The target is a WW domain-containing protein from the Bacteroidota/Chlorobiota group, possibly a single domain of it.

Target sequence: MKKILHLLAILAFCSSYSQDWKMLFESEMGTYYYKPNTDETAWVKIVSNKTEYYPSKTSTQTKTVDGHKTILWKFNCRSRKLGIIKSTTYSKNGKVLESFSENEILVEMDYVNPDSIGEELLNYFCTSE

Starting nanobody, numbered sequentially along the chain: QVQLQESGGGLVQPGGSLRLSCTASESISSFRYMGWYRQISGKERELVARIRSRTGSTDYSDSVKGRFTITRDNTKNTVYLQMNSLKRGDTAVYYCNAEKMKDFSYEKIWGQGTQVTVSS

Modelled complex:
């Protein structure tokens, strides 16, 4: 009984790591999904019919599409900071519209604002331990 | 809502100098990058110089290396572009640019631009 329950918990955890996005919440910005990564990083996917992206490095304005973003967050629970390691924007059909990544060591970390979406994400990242 | 205010553009003869200033409405230490792009008439906007907030490292386009210098003053939330040995090919609208994390990405913030004209 306990060994079977332990095995089922391990299988569920592995499944979350490989394929499954967990829905977190909805906002004006879209529907937020979570996938764990490391002790200090996590994936978030944001699905929206008004997903914004910059079509080039020098674009002055964003374009809007029905699509999604996947973001690899770096987080620090003690200092309550977030930073973006990687971000990719996709069209509805899976075409990459914008992408950037950063060396994890060089990521700019900043404090989350009270009552922001960033604070809600950080609270989730830090309580899922 | 970050605002960028540029100044210092104008008319100058070849070989002359100008200093551009860009002041941000908030602390520039929180930006990922801050710097200058330019748009030469009929061409795409291109990087001129930028500074990375975390490291202080600078990037210059090959066309301006050795002639232009980007610096910053965090106490005034200002970056400067010292432009020396100006050439007619430097004639352009110069735009201040900053990158700051907003929600899910780096937001690109642009100034209104300042005209630099190098002509005899």
């Amino acid at each position: 009984m306990k060994k079977i329950l332990h095995l089922l918990a391990i299988l569920a955890f592995c499944s979350s790591y490989s394929q499954d996005w967990k829905m977190l919440f909805e906002s004006e910005m879209g529907t937020y999904y979570y996938k764990p990564n490391t002790d200090e990083t996590a994936w978030v996917k944001i699905v929206s019919n008004k997903t914004e992206y910059y079509p080039s490095k020098t674009s002055t304005q964003t374009k809007t599409v029905d699509g999604h973003k996947t973001i690899l967050w770096k987080f620090n629970c003690r200092s309550r900071k977030l930073g973006i390691i990687k971000s990719t924007t996709y069209s509805k059909n899976g075409k990459v519209l914008e992408s950037f990544s950063e060396n994890e060591i060089l990521v700019e970390m900043d404090y989350v604002n009270p009552d922001s979406i960033g604070e809600e994400l950080l609270n989730y990242f830090c309580t899922s331990e | 809502q970050v605002q960028l205010q540029e100044s210092g553009g104008g008319l100058v003869q070849p070989g002359g100098s100008l200093r551009l200033s860009c002041t941000a409405s908030e602390s520039i230490s929180s930006f990922r990058y801050m710097g200058w792009y330019r748009q030469i008439s009929g061409k795409e906007r291109e990087l001129v110089a930028r500074i990375r907030s975390r490291t202080g490292s600078t990037d210059y386009s090959d066309s301006v290396k050795g002639r232009f210098t980007i610096t910053r003053d965090n106490t005034k939330n200002t970056v400067y572009l010292q432009m020396n040995s100006l050439k007619r090919g430097d004639t352009a609208v110069y735009y201040c640019n900053a990158e700051k994390m907003k929600d899910f990405s780096y937001e690109k913030i642009w100034g209104q631009g300042t005209q630099v004209t190098v002509s005899s």

All structures and binding changes here are computed, not measured, and reflect how a structure prediction model rates each variant's interface.

## Round 1: positions 101 and 104

With M101→N and F104→L in the nanobody's CDR3, predicted affinity falls relative to the starting design, our first reference. There, M101 lies against target W73, G83 and I84, while F104 nestles among target M29, Y32, I46, I71 and I117. The variant cannot be placed confidently. Both replacements offer less hydrophobic surface, which may matter, but their effects cannot be separated.

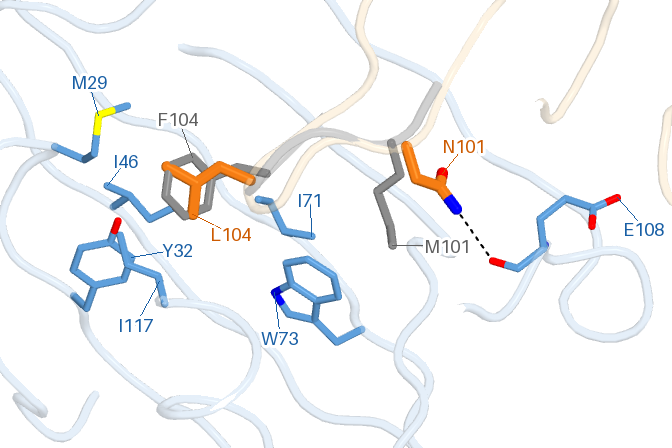
F104→L and M101→N near target Y32, I71, W73 and I117, with old side chains gray, new ones orange and target residues blue. The close-ups each come from a single predicted structure, whose polar contacts are dashed; the text follows the consensus of the predictions, so the two can differ.

## Round 2: positions 54 and 104

Combining R54→H in CDR2 with F104→Y is predicted to diminish binding. In the reference, R54 rests against target L106 and E108 and hydrogen-bonds to the latter through its backbone. Histidine is shorter and mostly uncharged, while tyrosine brings a hydroxyl into the greasy site around F104. With no reliable pose to inspect, either could be responsible.

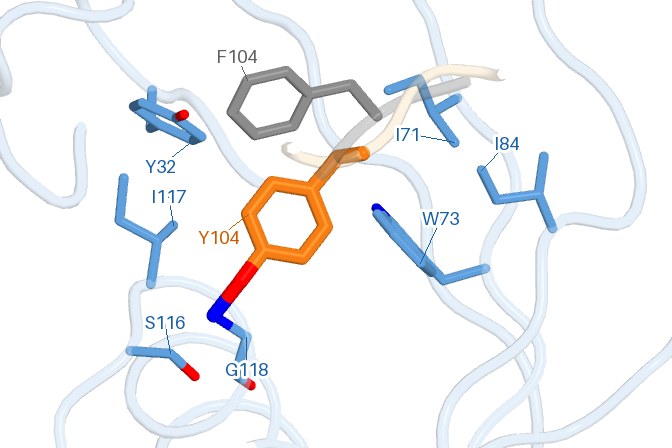
F104→Y beside target Y32, I71, W73 and I117.

## Round 3: positions 52 and 107

The predicted effect of R52→M in CDR2 plus E107→L in CDR3 is strongly negative. R52 forms salt bridges with target E102 and E108 and a hydrogen bond to the backbone of target L106, whereas nanobody E107 only grazes target Y54. The variant's placement is uncertain, but I suspect position 52, since methionine cannot replace those polar interactions.

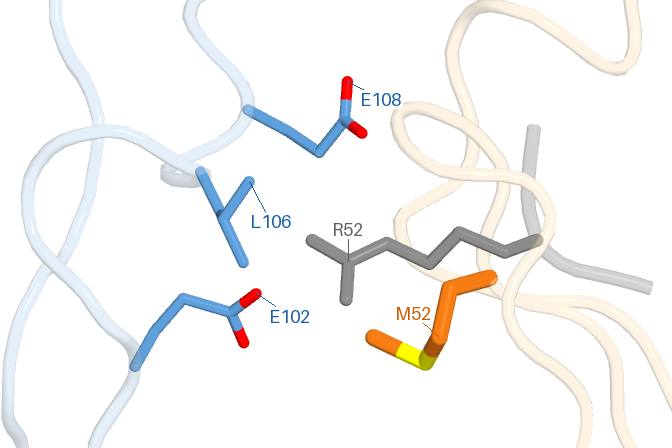
R52→M with target E102, L106 and E108.

## Round 4: position 101

M101→R on its own is predicted to boost binding. Methionine offered only nonpolar contact with target W73, G83 and I84. Arginine keeps the I84 contact, hydrogen-bonds to the backbone of target L82 and forms a salt bridge with target D110. Nanobody F104 also picks up target W73. Arginine's long stem and charged tip seem to suit this border between hydrophobic and acidic surface. This variant becomes the reference.

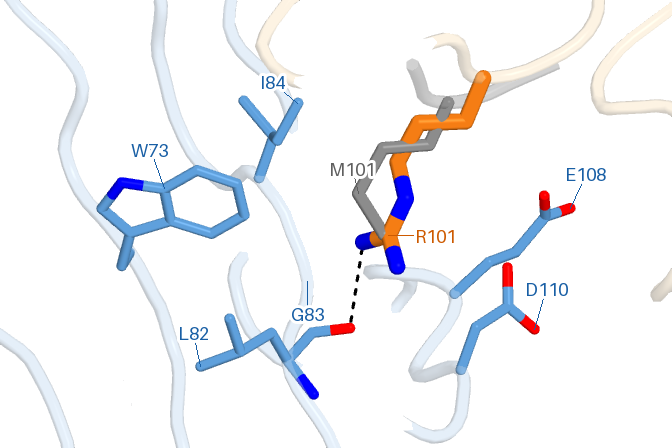
M101→R among target W73, L82, I84 and D110.

## Round 5: position 101

Predicted affinity falls with R101→T. Threonine just brushes target I84, and both the salt bridge to target D110 and the hydrogen bond to target L82 disappear. A short, neutral side chain apparently lacks the reach and charge that are useful here, so R101 stays.

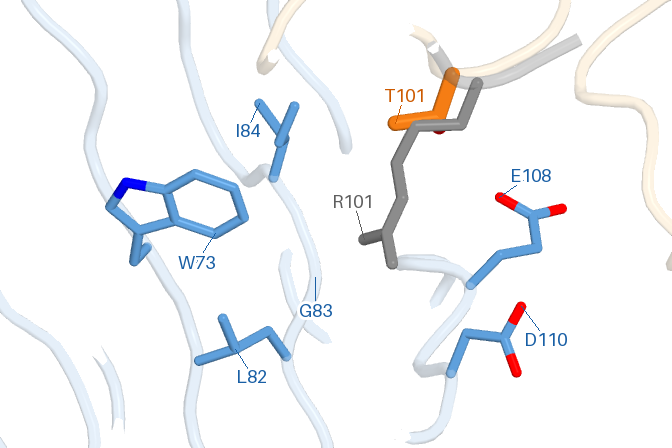
R101→T near target L82, I84 and D110.

## Round 6: positions 103 and 108

For D103→E together with K108→L, both in CDR3, the predicted effect is positive. D103 lightly touched target W73 and I84, and the longer glutamate extends that faint contact to target S116 and I117. Leucine keeps lysine's backbone hydrogen bond to target Y54 and its contacts with target Y54 and K57. Nanobody R101 also gains a hydrogen bond to the backbone of target E108.

Removing a positive charge beside target K57 plausibly helps, though neither change is tested alone. Both enter the reference.

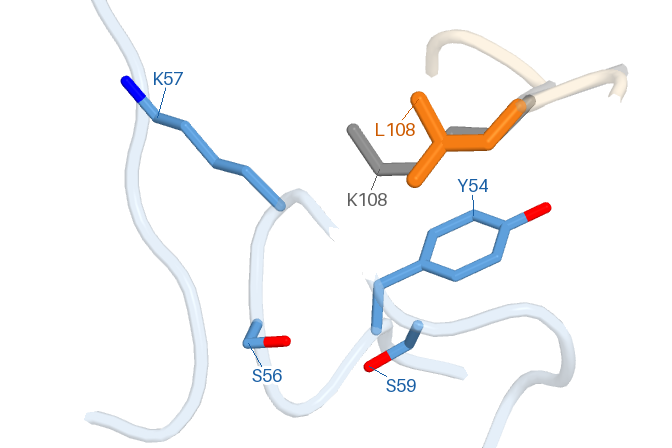
K108→L beside target Y54, S56, K57 and S59.

## Round 7: position 108

L108→W is predicted to diminish binding. Tryptophan retains leucine's interactions with target Y54 and K57 and adds S56 and T58 in the same loop, while nanobody F104 gains target L121. The added contacts do not explain the decline. Perhaps the bulky ring fits this loop less comfortably.

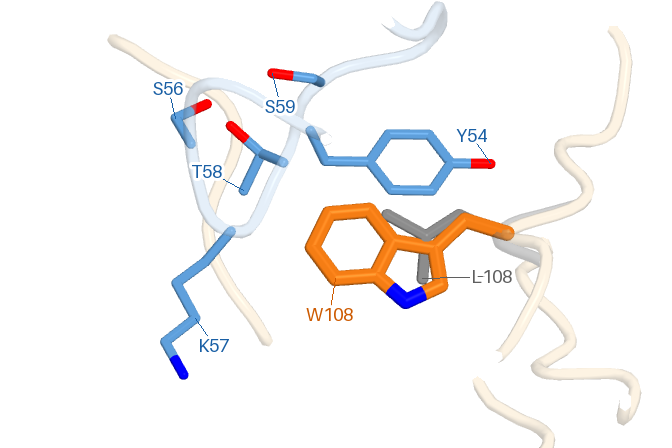
L108→W along target Y54, S56, K57 and T58.

## Round 8: position 52

With R52→G alone, predicted affinity falls. Glycine makes no lasting contact, giving up the salt bridges to target E102 and E108 and the hydrogen bond to target L106. Nanobody R101 also loses target I84. Elsewhere, nanobody R32, T55 and F104 gain contact with target F100, L106 and L121 respectively, but this apparently cannot make up for an arginine bridging two carboxylates.

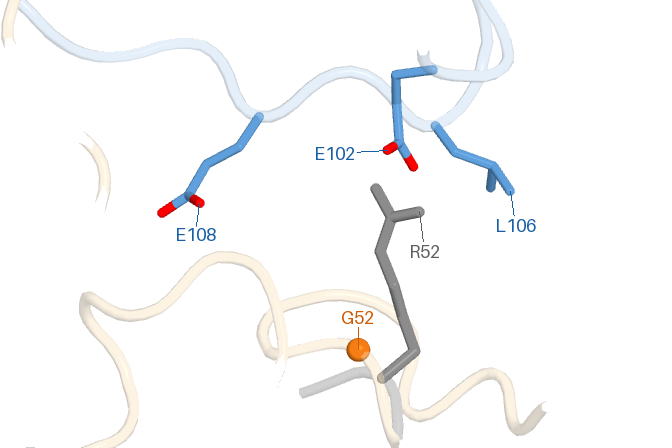
R52→G near target E102, L106 and E108.

## Round 9: positions 52 and 54

The CDR2 pair R52→L and R54→Q has a negative predicted effect. Leucine makes none of R52's interactions, and glutamine only skims target L106, V107 and E108, where R54 sat against E108. Nanobody R101 loses its contact with target I84 and its hydrogen bond to target E108.

There are gains, including a salt bridge from nanobody E99 to target K57. Still, taking both positive charges away from an acidic patch probably costs more. The reference keeps both arginines.

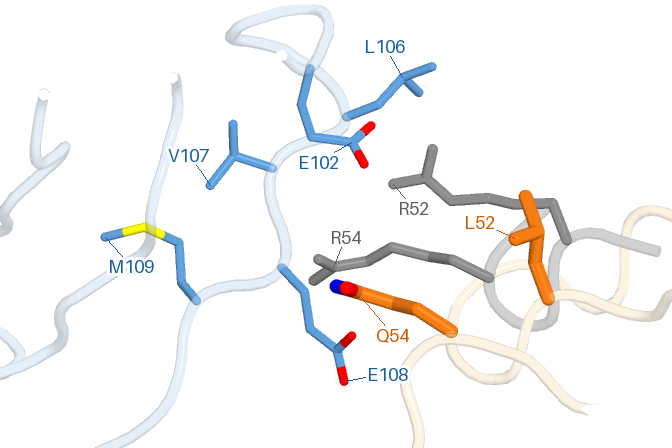
R52→L and R54→Q facing target E102, L106, V107 and E108.

## Round 10: position 106

Predicted affinity falls sharply with Y106→Q in CDR3. Both residues lie against target F100, so the contact partner alone does not explain the drop. My inference is that tyrosine's broad aromatic ring fits against that phenylalanine in a way a flexible, polar amide cannot match.

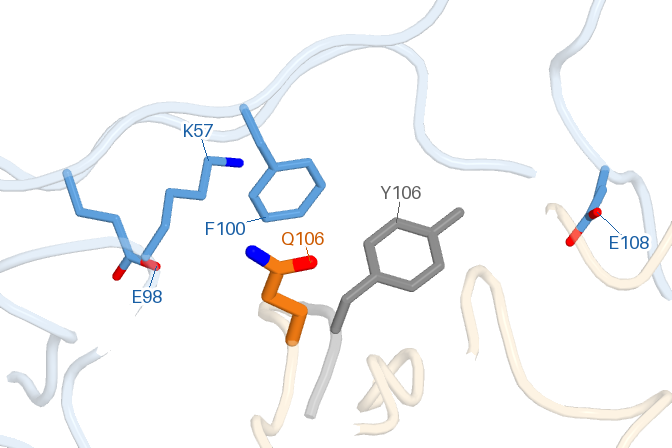
Y106→Q near target K57, E98 and F100.

## Round 11: position 108

The predicted effect of L108→V is negative. Valine preserves the backbone hydrogen bond and the contact with target Y54 but no longer reaches target K57. Nanobody F104 again gains target L121, without rescuing the design. Taken with tryptophan, this suggests that leucine is about the size this spot accommodates best.

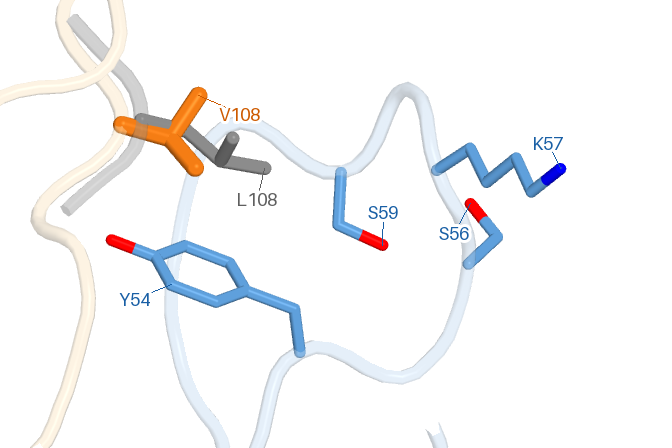
L108→V beside target Y54 and K57.

## Round 12: position 107

E107→G leaves predicted affinity essentially unchanged. Glutamate and glycine both have only a glancing contact with target Y54, so this side chain seems to contribute little. The reference keeps E107.

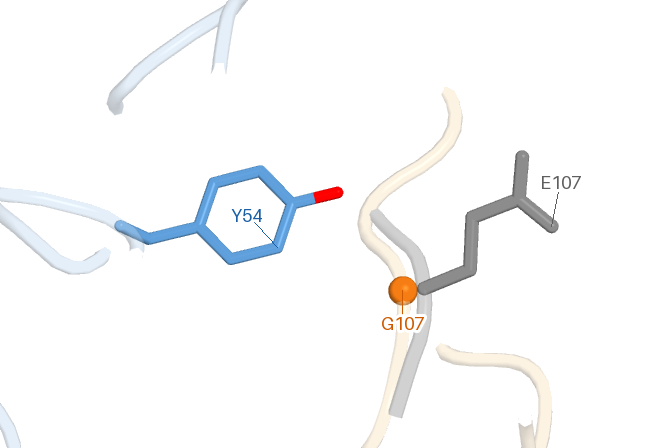
E107→G next to target Y54.

## Round 13: positions 104 and 107

Together, F104→Y and E107→M are predicted to diminish binding. Tyrosine occupies much the same site as phenylalanine, trading target W73 for M29. It hydrogen-bonds to target Y32 and, through its backbone, to target S87. Methionine stays as peripheral to target Y54 as glutamate was, and nanobody R101 loses target I84.

Burying a hydroxyl may cost more than the new bonds return, although this pair does not isolate the tyrosine. Neither change is kept.

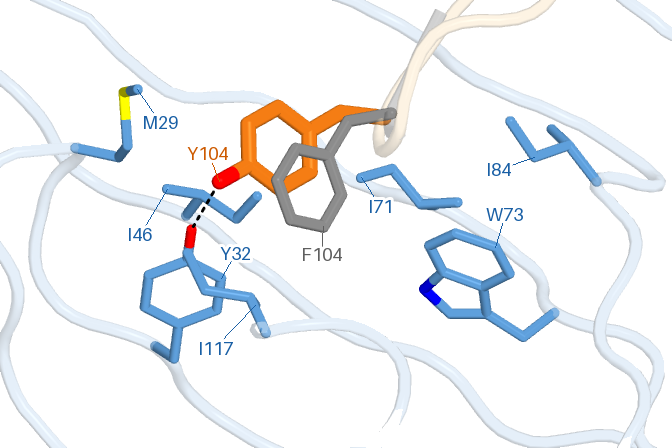
F104→Y among target M29, Y32, I46, I71, W73 and I117.

## Round 14: positions 102 and 108

When K102→F and L108→M are made in CDR3, predicted affinity falls steeply. In the reference, K102 has no persistent target contact, while L108 sits against target Y54 and K57. The model gives no dependable pose for the variant, so the cause is unclear. An exposed phenylalanine might disturb the loop, or methionine might fit less well than leucine.

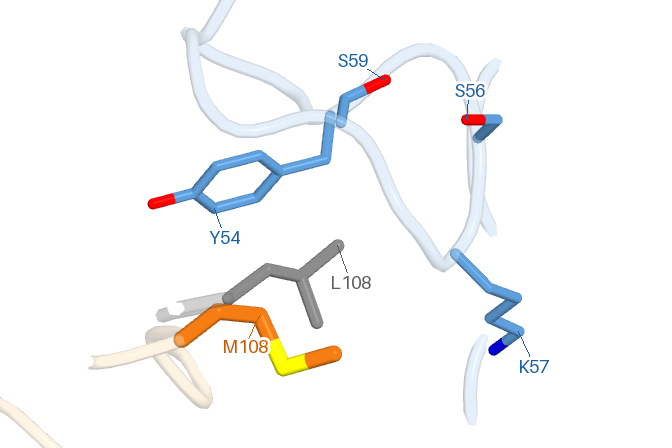
L108→M near target Y54, S56, K57 and S59.

## Round 15: positions 32 and 54

Pairing R32→K in CDR1 with R54→S in CDR2 is predicted to boost binding. Lysine preserves the salt bridge to target E102. Serine stays against target E108 and adds a hydrogen bond to it. In CDR3, R101 exchanges contact with target I84 for target E108, F104 gains target L121, and Y106 gains target Y54.

Smaller side chains may let the nanobody settle more snugly beside the acidic loop, but the credit belongs to the pair. Both changes join the reference.

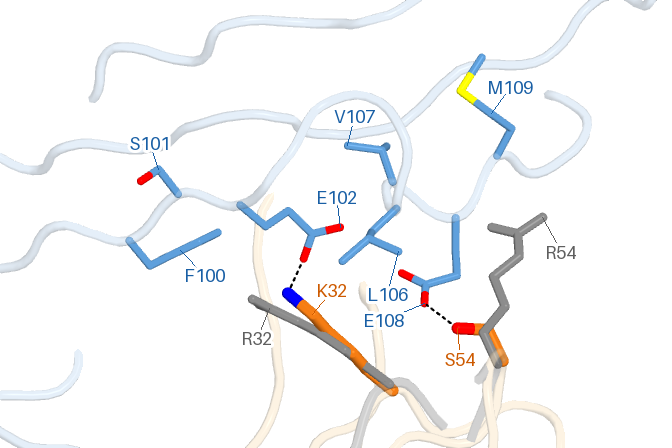
R32→K and R54→S near target F100, E102, L106 and E108.

## Round 16: positions 101 and 103

R101→G with E103→G has a strongly negative predicted effect. In the reference, R101 lies against target E108 and forms a salt bridge with target D110, while E103 hydrogen-bonds to the backbone of target G118. The variant cannot be positioned with confidence. Two glycines remove those side chains and probably loosen CDR3 just ahead of F104. Both changes are dropped.

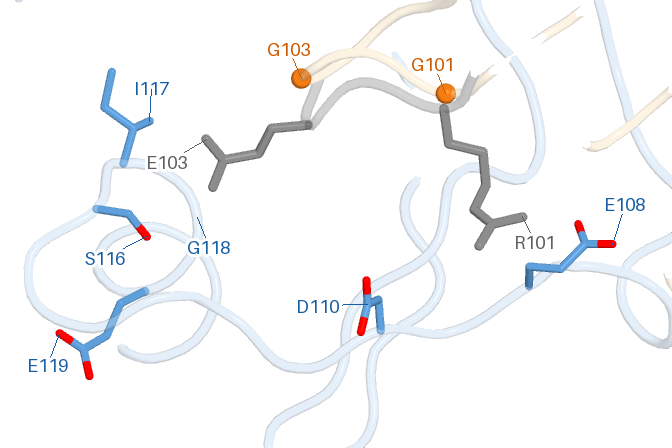
R101→G and E103→G near target E108, D110, I117 and G118.

## What the predictions favor

The best design is the round 15 reference, carrying R32→K, R54→S, M101→R, D103→E and K108→L. Its interface is modelled confidently, and its predicted affinity is far above that of the start.

Final sequence: QVQLQESGGGLVQPGGSLRLSCTASESISSFKYMGWYRQISGKERELVARIRSSTGSTDYSDSVKGRFTITRDNTKNTVYLQMNSLKRGDTAVYYCNAEKRKEFSYELIWGQGTQVTVSS

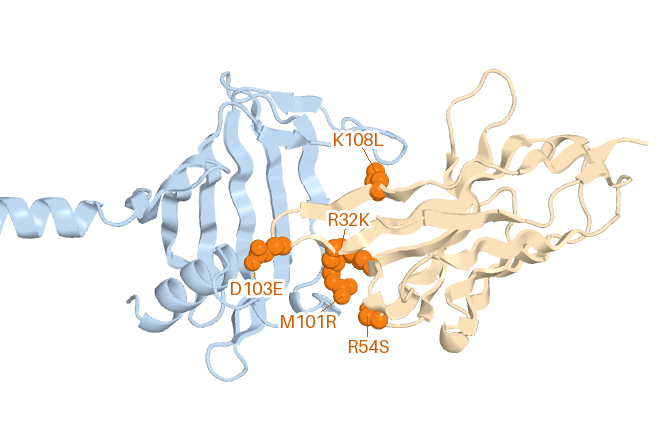
The final complex, with the target pale blue, the nanobody pale orange and side chains that differ from the start as orange spheres.

Against the target's acidic E102, E108 and D110, the predictions favor well-placed positive charges: nanobody R52, R101 and K32. Position 54 need not be charged, as a small hydrogen-bonding serine serves alongside K32.

The target's hydrophobic surface appears to want aromatic rings. Nanobody F104 sits among target M29, Y32, I46, I71, W73, I117 and L121, although it was never changed alone. Nanobody Y106 lies against target Y54, E98 and F100 and hydrogen-bonds to E98.

At the target loop from Y54 to T60, leucine is favored at nanobody position 108. Nearby, nanobody E99 pairs with target K57, and framework residues Y37, R45 and W110 meet target T58, though none of these four was varied.

The predictions argue against removing the arginine at nanobody position 52, shortening 101, replacing the ring at 106 with glutamine, or using valine or tryptophan at 108. Extra contacts alone are no guarantee of higher predicted affinity.